# Fitting a helical minibinder to an aldolase surface

A surface that mixes nonpolar patches with charged side chains poses a chemical problem. A binder must cover the hydrocarbon closely, while leaving each polar group either in water or with a suitable partner. Here that surface belonged to 4-hydroxy-2-oxoheptanedioate aldolase from Actinomycetes, and the starting design was a 66-residue minibinder. All structures and binding outcomes below were predicted by computation, and none was measured in the laboratory.

Target sequence: MTRAELRAALATGVRGTFVKLAGDEPIDLAKAAGADFVVVDLEHSQLSEEQARRAVSRATAIGLPALVRIPTVDSGLINRLLEAGAAGIQLSTLRSAAQTRALTTATRYAPDGTRSISLAHPGAGYSGVPLADYLATEREEPPLLVGQIETATTDDPLPDVVRGLDVVFLGVTDLAVSIGLGDTAAFEERVREVRAAGPLTGSWCATPEAATTAEAAGDRYVVIGSDLQFLAAALRKTLGETR

Starting binder sequence: SREELRKELEEAMKELEEAYENPDGGSPESWEKIERLAGRFQVVYYLLLAAEDSDDDEEEEEEEEN

Predicted starting complex, target first:
Amino acid sequence: MTRAELRAALATGVRGTFVKLAGDEPIDLAKAAGADFVVVDLEHSQLSEEQARRAVSRATAIGLPALVRIPTVDSGLINRLLEAGAAGIQLSTLRSAAQTRALTTATRYAPDGTRSISLAHPGAGYSGVPLADYLATEREEPPLLVGQIETATTDDPLPDVVRGLDVVFLGVTDLAVSIGLGDTAAFEERVREVRAAGPLTGSWCATPEAATTAEAAGDRYVVIGSDLQFLAAALRKTLGETR
Amino acid sequence: SREELRKELEEAMKELEEAYENPDGGSPESWEKIERLAGRFQVVYYLLLAAEDSDDDEEEEEEEEN
């Protein structure tokens, strides 16, 4: 599945998982399990940039789209990830329109942004295509942009904060804590506001049941658990129960 | 009903907060409890969202009839 095919599949909904463990096996296992995509995590993992780039390269080689989650807009890192073949970028804790503009600017070539141009990478076939053709293709099918809203307030109105995203991703647990637990009316109102802000909605789900329920409620970009979570649960069950 | 789901959401939020504030030092039971509580919170939340859409439709119909 290409970046363009993943973007099109958002219309009917997609399922993926976080990758927090190094190596090819988490990528290969996610593909074999029927994941539509993976999110390689550079926010809440022990992965280095090199390990993340290798995971992206492996995912690309087997036809599995990979996004990368980052905590801040770092144009150099973003460009290296995109050149390695990343299908898109997921930015955590989005609070301002300036962050989203920086993300858009870092992920697009001129005139749509300021992404630095090179053809000496896998995404451009190591200079195997003319520059003009490469830039036209990238403009027609730009990287996917996913932004996480997980705070009670943002610095700017939500429509401005999320402008240009393909998906707004709800961190519902972090959001609930930010508002104050026990104030369900405020939580419900904020969630409704985020879901109405314009982009398609997505979420992280702890369980398959939560994922099915999220999809029925209209979520189109669902991330279920993580490779680390799945491995930890299996080891606890296997080693803890036998003792 | 929406009222029952709101009560369940409040309970789920409180239980999840207590689990985060009182960890058992990384024991297997503590991890499973947090994951289970997060999943329950998410399910109740999405069910409540679906119930609001139904009730909003009913309220709009009643207002139009008046």

Each step made substitutions in the best design so far and was judged against it.

## Step 1. Binder positions 32 and 46

For glutamate 32 to aspartate together with tyrosine 46 to glutamate, the model expected binding to fall. These substitutions in the binder's second helix shortened one acid and replaced an aromatic ring with another acid. Neither the starting design nor the variant could be placed reliably on the target, so contacts offered no explanation. The pair was dropped.

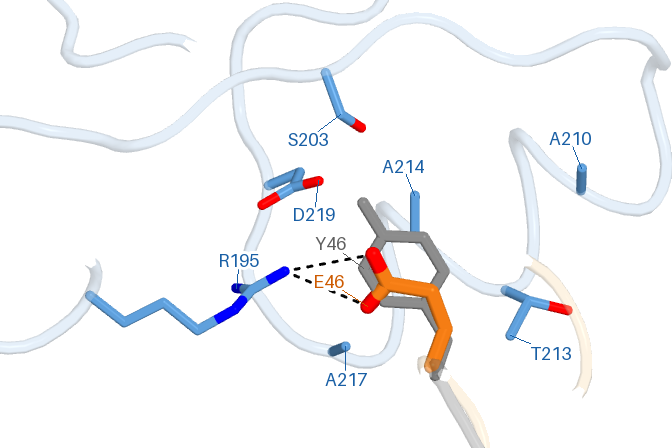
Tyrosine 46 to glutamate, with the old side chain in gray, the new one in orange, and target residues including Ser203, Thr213 and Asp219 in blue. Each close-up shows one of several predicted models, with close polar atoms joined by dashes; the text follows the consensus of the predictions, so the two can differ.

## Step 2. Binder positions 43 and 46

Carrying valine 43 to threonine and tyrosine 46 to phenylalanine, the binder was about unchanged in predicted binding. The second helix gained a hydroxyl at one position and lost one at the other. Its placement remained uncertain, and the starting design was retained.

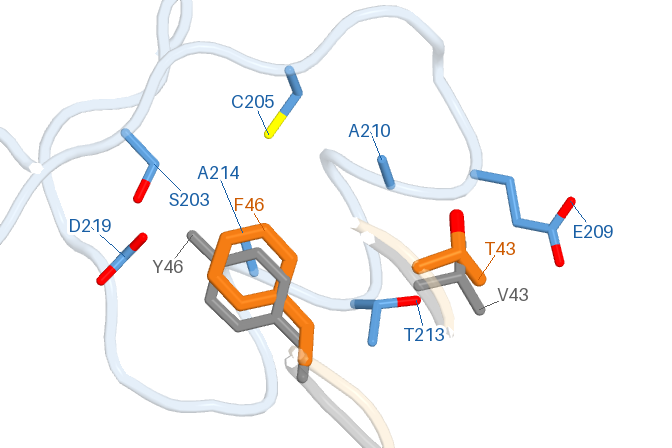
Tyrosine 46 to phenylalanine and valine 43 to threonine, with target residues including Ser203, Glu209, Ala210 and Asp219.

## Step 3. Binder position 17

Glutamate 17 to asparagine was predicted to be roughly neutral for binding. The new amide, in the first helix, lay against the target's Leu181, whereas the glutamate had no dependable placement. A small polar group probably had little to offer a leucine, and the substitution was not kept.

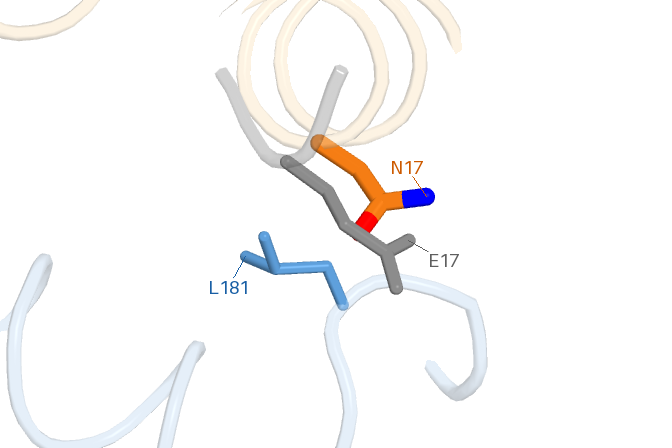
Glutamate 17 to asparagine, with the target's Leu181.

## Step 4. Binder position 49

With leucine 49 changed to valine, affinity was expected to hold steady. This second-helix side chain became shorter but stayed nonpolar. The model could not settle where either version met the target, and the starting design stood.

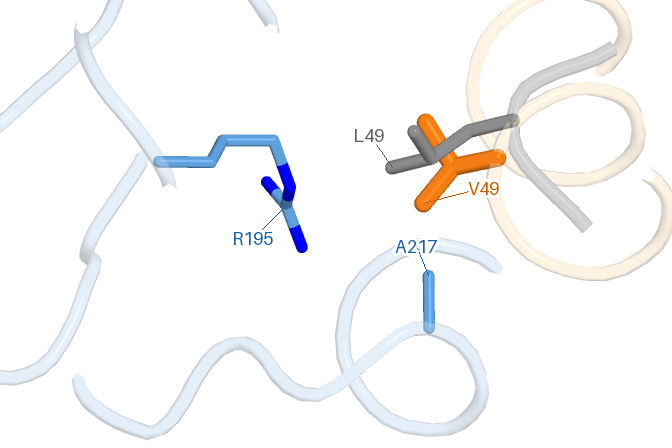
Leucine 49 to valine, with the target's Arg195 and Ala217.

## Step 5. Binder position 28

As far as predicted binding went, proline 28 to leucine was highly beneficial. The previously uncertain placement became defined, with Leu28, early in the second helix, resting against the target's Arg236. Arginine has a hydrocarbon stem that a leucine can cover, and removing proline also frees the backbone, so either effect may have contributed. This variant became the best design so far.

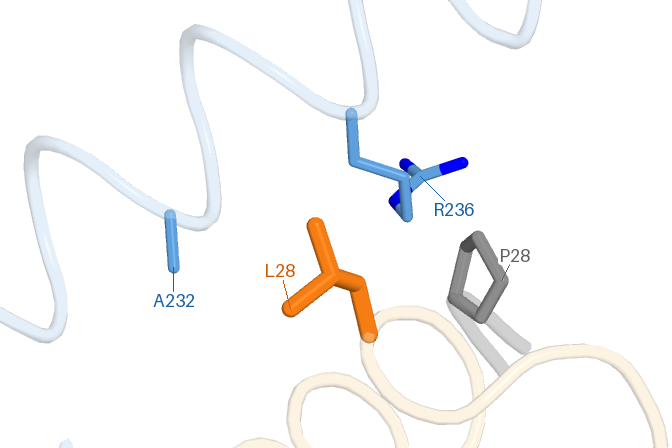
Proline 28 to leucine, with the target's Ala232 and Arg236.

## Step 6. Binder position 43

For valine 43 to threonine, the model expected binding to fall sharply. Val43 had fitted against the target's Glu209 and Ala210, but with threonine the binder lost its reliable placement. The two side chains are similar in shape, which suggested a cost for putting a hydroxyl where a methyl had been. In step 2 there may have been no settled interface to lose. Valine stayed.

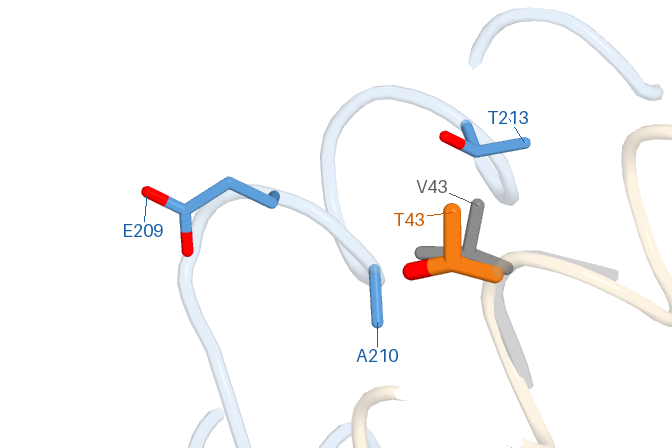
Valine 43 to threonine, with the target's Glu209, Ala210 and Thr213.

## Step 7. Binder position 52

Carrying glutamate 52 to lysine, the binder was essentially unchanged in modelled binding. Glu52, in the second helix, had formed a salt bridge with the target's Arg192 while lying near its like-charged Glu188. Lysine reversed the arrangement, pairing with Glu188 and lying against Arg192, so attraction still came with repulsion. The binder's Leu9 also lost contact with the target's Thr184. The substitution was not kept.

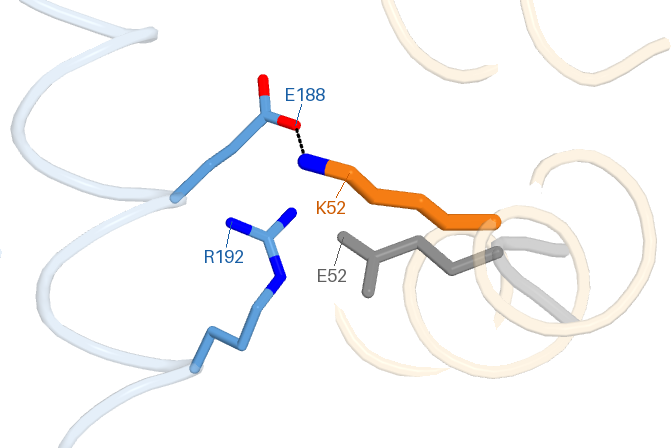
Glutamate 52 to lysine, with the target's Glu188 and Arg192.

## Step 8. Binder positions 28 and 47

Leucine 28 to tyrosine with leucine 47 to glutamate was predicted to be strongly detrimental to binding. Tyr28 still leaned on the target's Arg236, but Glu47, further along the second helix, only grazed the target's Thr213, which Leu47 had covered. Trading that nonpolar contact for a charge was a plausible cause, although the bulkier tyrosine could not be excluded. Both leucines stayed.

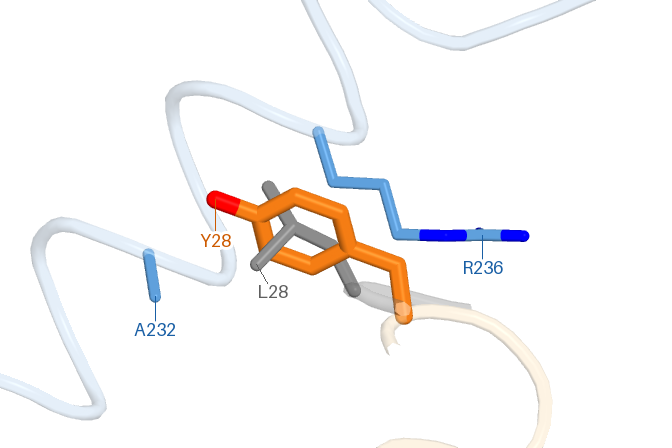
Leucine 28 to tyrosine, with the target's Ala232 and Arg236.

## Step 9. Binder position 17

With glutamate 17 changed to phenylalanine, affinity was expected to rise. Both side chains met the target's Leu181, so the difference seemed to lie in the kind of contact. An aromatic ring can shield a leucine from water better than glutamate or the asparagine of step 3 can. Phe17 joined Leu28 in the best design so far.

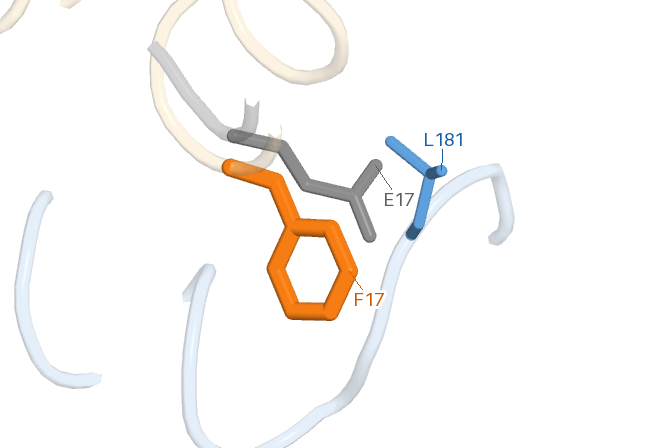
Glutamate 17 to phenylalanine, with the target's Leu181.

## Step 10. Binder position 38

In terms of predicted binding, alanine 38 to aspartate was neutral. Ala38, in the second helix, had only brushed the target's Thr173 and Ala206. Aspartate hydrogen-bonded to the former and pressed against the latter, while the binder's Glu10 gained a hydrogen bond to the target's Thr184. The cost of stripping water from a carboxylate may have cancelled these gains, and alanine was retained.

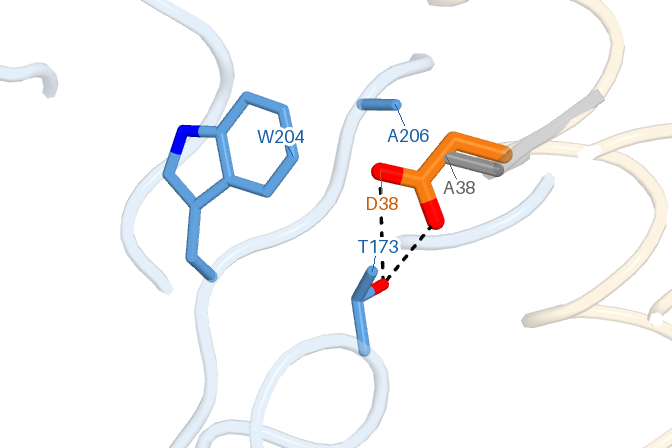
Alanine 38 to aspartate, with the target's Thr173, Trp204 and Ala206.

## Step 11. Binder position 42

For glutamine 42 to arginine, the model expected a steep fall in binding. From the middle of the second helix, Gln42 had hydrogen-bonded to the target's backbone at Trp204 and Ala206 and nestled against its Cys205 and Ala210. With arginine, no trustworthy arrangement emerged. A longer, charged side chain probably could not replace an amide that both donates and accepts hydrogen bonds. Glutamine stayed.

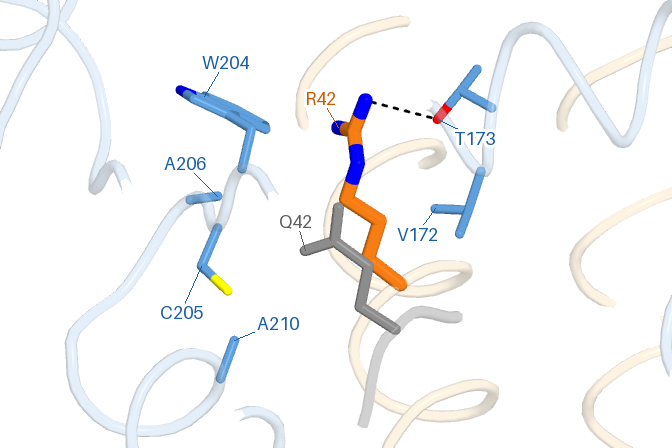
Glutamine 42 to arginine, with target residues including Trp204, Cys205, Ala206 and Ala210.

## Step 12. Binder position 52

Carrying glutamate 52 to lysine, now alongside Phe17, the binder was again about unchanged in predicted binding. The salt bridge to the target's Arg192 gave way to a glancing contact, and the binder's Glu32 lost its bridge to the target's Arg236. These ion pairs apparently contributed little on balance. Lysine was not adopted.

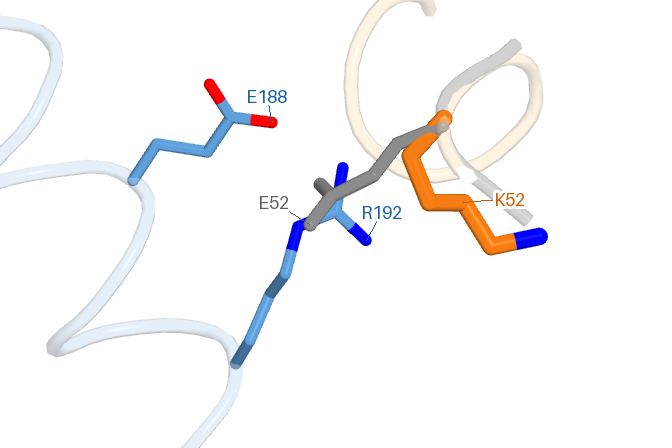
Glutamate 52 to lysine, with the target's Glu188 and Arg192.

## Step 13. Binder position 42

Glutamine 42 to tyrosine was predicted to be severely detrimental to binding. The ring found the target's Val172 and Trp204 and hydrogen-bonded to its Thr173, but the backbone bonds disappeared. The binder's Arg2 also came near the target's like-charged Arg192. Together with step 11, this suggested that glutamine's fit to the backbone was hard to replace. The variant was discarded.

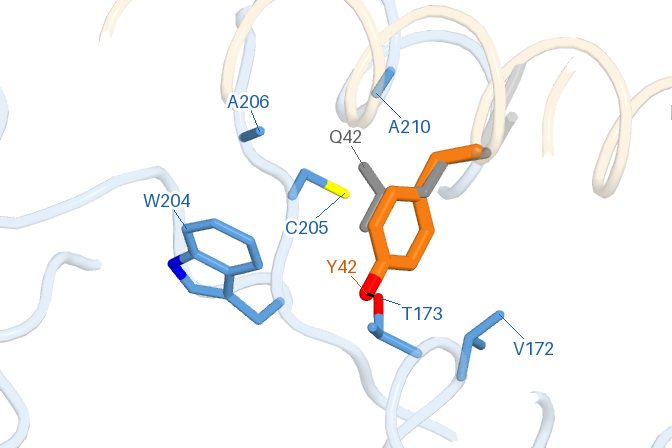
Glutamine 42 to tyrosine, with target residues including Val172, Thr173, Trp204 and Ala206.

## Step 14. Binder position 9

With leucine 9 changed to threonine, affinity was expected to stay about level. Leu9, in the first helix, had rested on the target's Thr184 and Phe187, whereas threonine made no lasting contact. The binder's Phe41 also parted from the target's Val172. These contacts appeared dispensable, but the substitution brought no gain and was not kept.

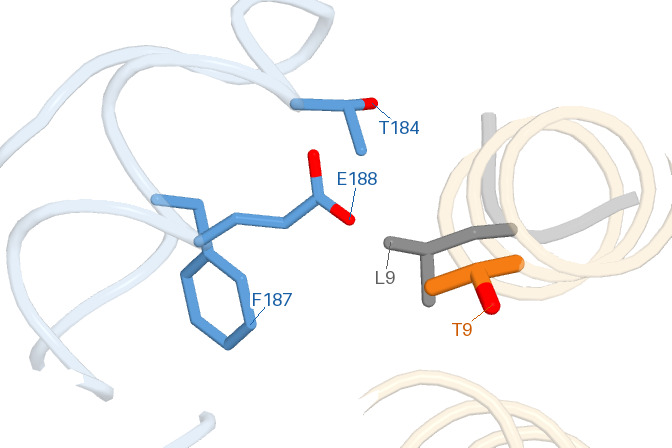
Leucine 9 to threonine, with the target's Thr184, Phe187 and Glu188.

## Step 15. Binder position 32

As far as modelled binding went, glutamate 32 to aspartate was neutral. From the second helix, either acid lay against the target's Arg236 and formed a salt bridge with it. The flexible arginine could presumably accommodate the shorter reach. Glutamate was retained.

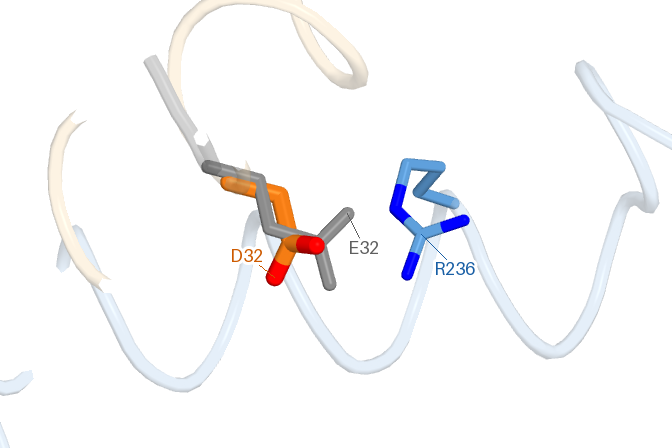
Glutamate 32 to aspartate, with the target's Arg236.

## Step 16. Binder positions 46 and 49

For tyrosine 46 to phenylalanine with leucine 49 to valine, the model expected binding to rise. Tyr46 had hydrogen-bonded to the target's Ser203 and Asp219. Phenylalanine gave up those bonds, stayed against the target's Thr213, Ala214 and Ala217, and settled against its Ser203 and Cys205. Val49 kept leucine's contact with the target's Arg195 and added Ala217.

A closer nonpolar fit may have outweighed the lost hydrogen bonds, though neither substitution could be credited alone. Their earlier appearances, in steps 2 and 4, had brought no gain in a binder that lacked a settled placement. Both now entered the best design so far.

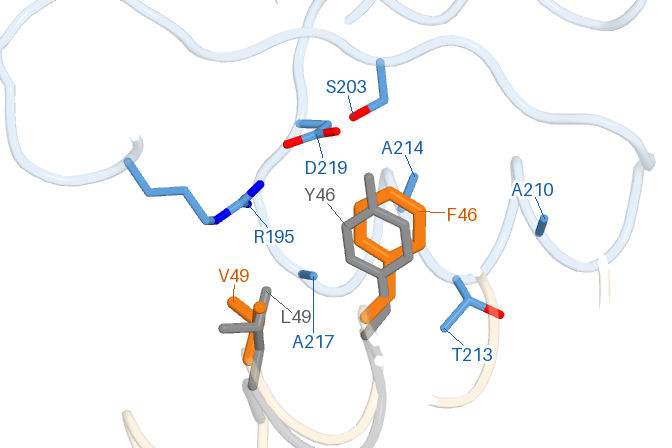
Tyrosine 46 to phenylalanine and leucine 49 to valine, with target residues including Arg195, Ser203, Ala217 and Asp219.

## Step 17. Binder positions 10 and 17

Carrying glutamate 10 to valine and phenylalanine 17 to tyrosine, the binder was little changed in predicted binding. In the first helix, Glu10 had lain against the target's Thr184, while valine only skimmed that residue and Leu181. Phe17 by now covered the target's Thr173, Ala176, Val177 and Leu181, of which tyrosine kept just Leu181. The binder's Leu9 and Met13 also lost the target's Thr184 and Phe187, respectively. The thinner contacts did not explain the level outcome, and the pair was not kept.

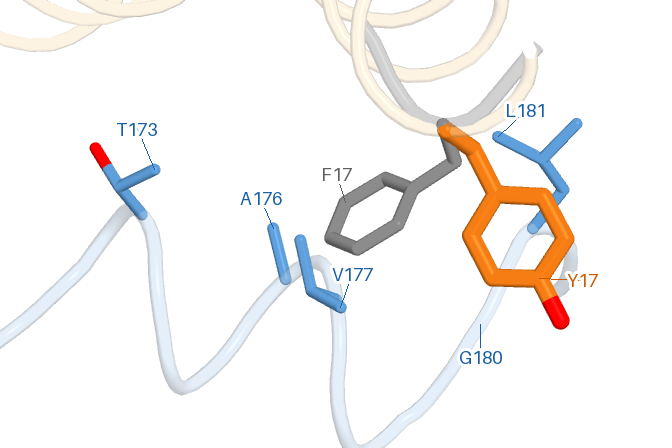
Phenylalanine 17 to tyrosine, with target residues including Thr173, Ala176, Val177 and Leu181.

## Step 18. Binder positions 48 and 52

Leucine 48 to phenylalanine with glutamate 52 to arginine was predicted to be detrimental to binding. Phe48, in the second helix, met the target's Glu188 as leucine had, while Arg52 replaced the salt bridge to the target's Arg192 with a contact between like charges. The binder's Leu9, Phe41 and Val49 drew away from the target's Thr184, Phe187 and Ala217, respectively. Since lysine had been tolerated at position 52, charge alone seemed an insufficient explanation, and added bulk may have disturbed the fit. Both substitutions were dropped.

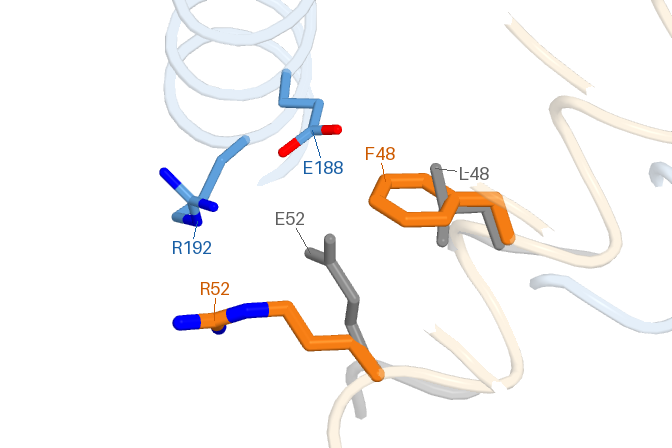
Glutamate 52 to arginine and leucine 48 to phenylalanine, with the target's Glu188 and Arg192.

## The resulting design

The best design overall came from step 16 and carried proline 28 to leucine, glutamate 17 to phenylalanine, tyrosine 46 to phenylalanine and leucine 49 to valine. It was predicted to bind far better than the start, with a confidently modelled interface.

Final binder sequence: SREELRKELEEAMKELFEAYENPDGGSLESWEKIERLAGRFQVVYFLLVAAEDSDDDEEEEEEEEN

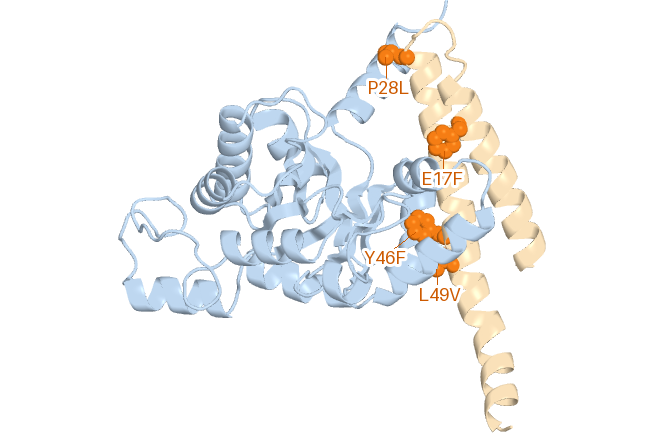
The whole final complex, with the target in pale blue, the binder in pale orange, and side chains that differ from the start as orange spheres.

## What this target wants from a binder

The predictions favored a precise polar anchor within largely nonpolar packing. On the binder's second helix, Gln42 bonded to the target's backbone at Trp204 and Ala206, and Val43 supplied a small nonpolar side chain beside it. Phe46, Leu47 and Val49 covered the target around Thr213 and Ala217, while Phe41 and Tyr45, never varied, met its Val172 and Phe187. Further out, the model favored leucine at binder position 28, against the target's Arg236, and an aromatic ring at binder position 17, against the target's Leu181.

The predictions were more permissive elsewhere on the binder, accepting either acid at position 32, either charge at 52, aspartate at 38 and threonine at 9. They argued against proline at 28, threonine at 43, and arginine or tyrosine at 42. Less certainly, because these came only in pairs, they also discouraged glutamate at 46 or 47 and bulkier side chains at 28, 48 and 52.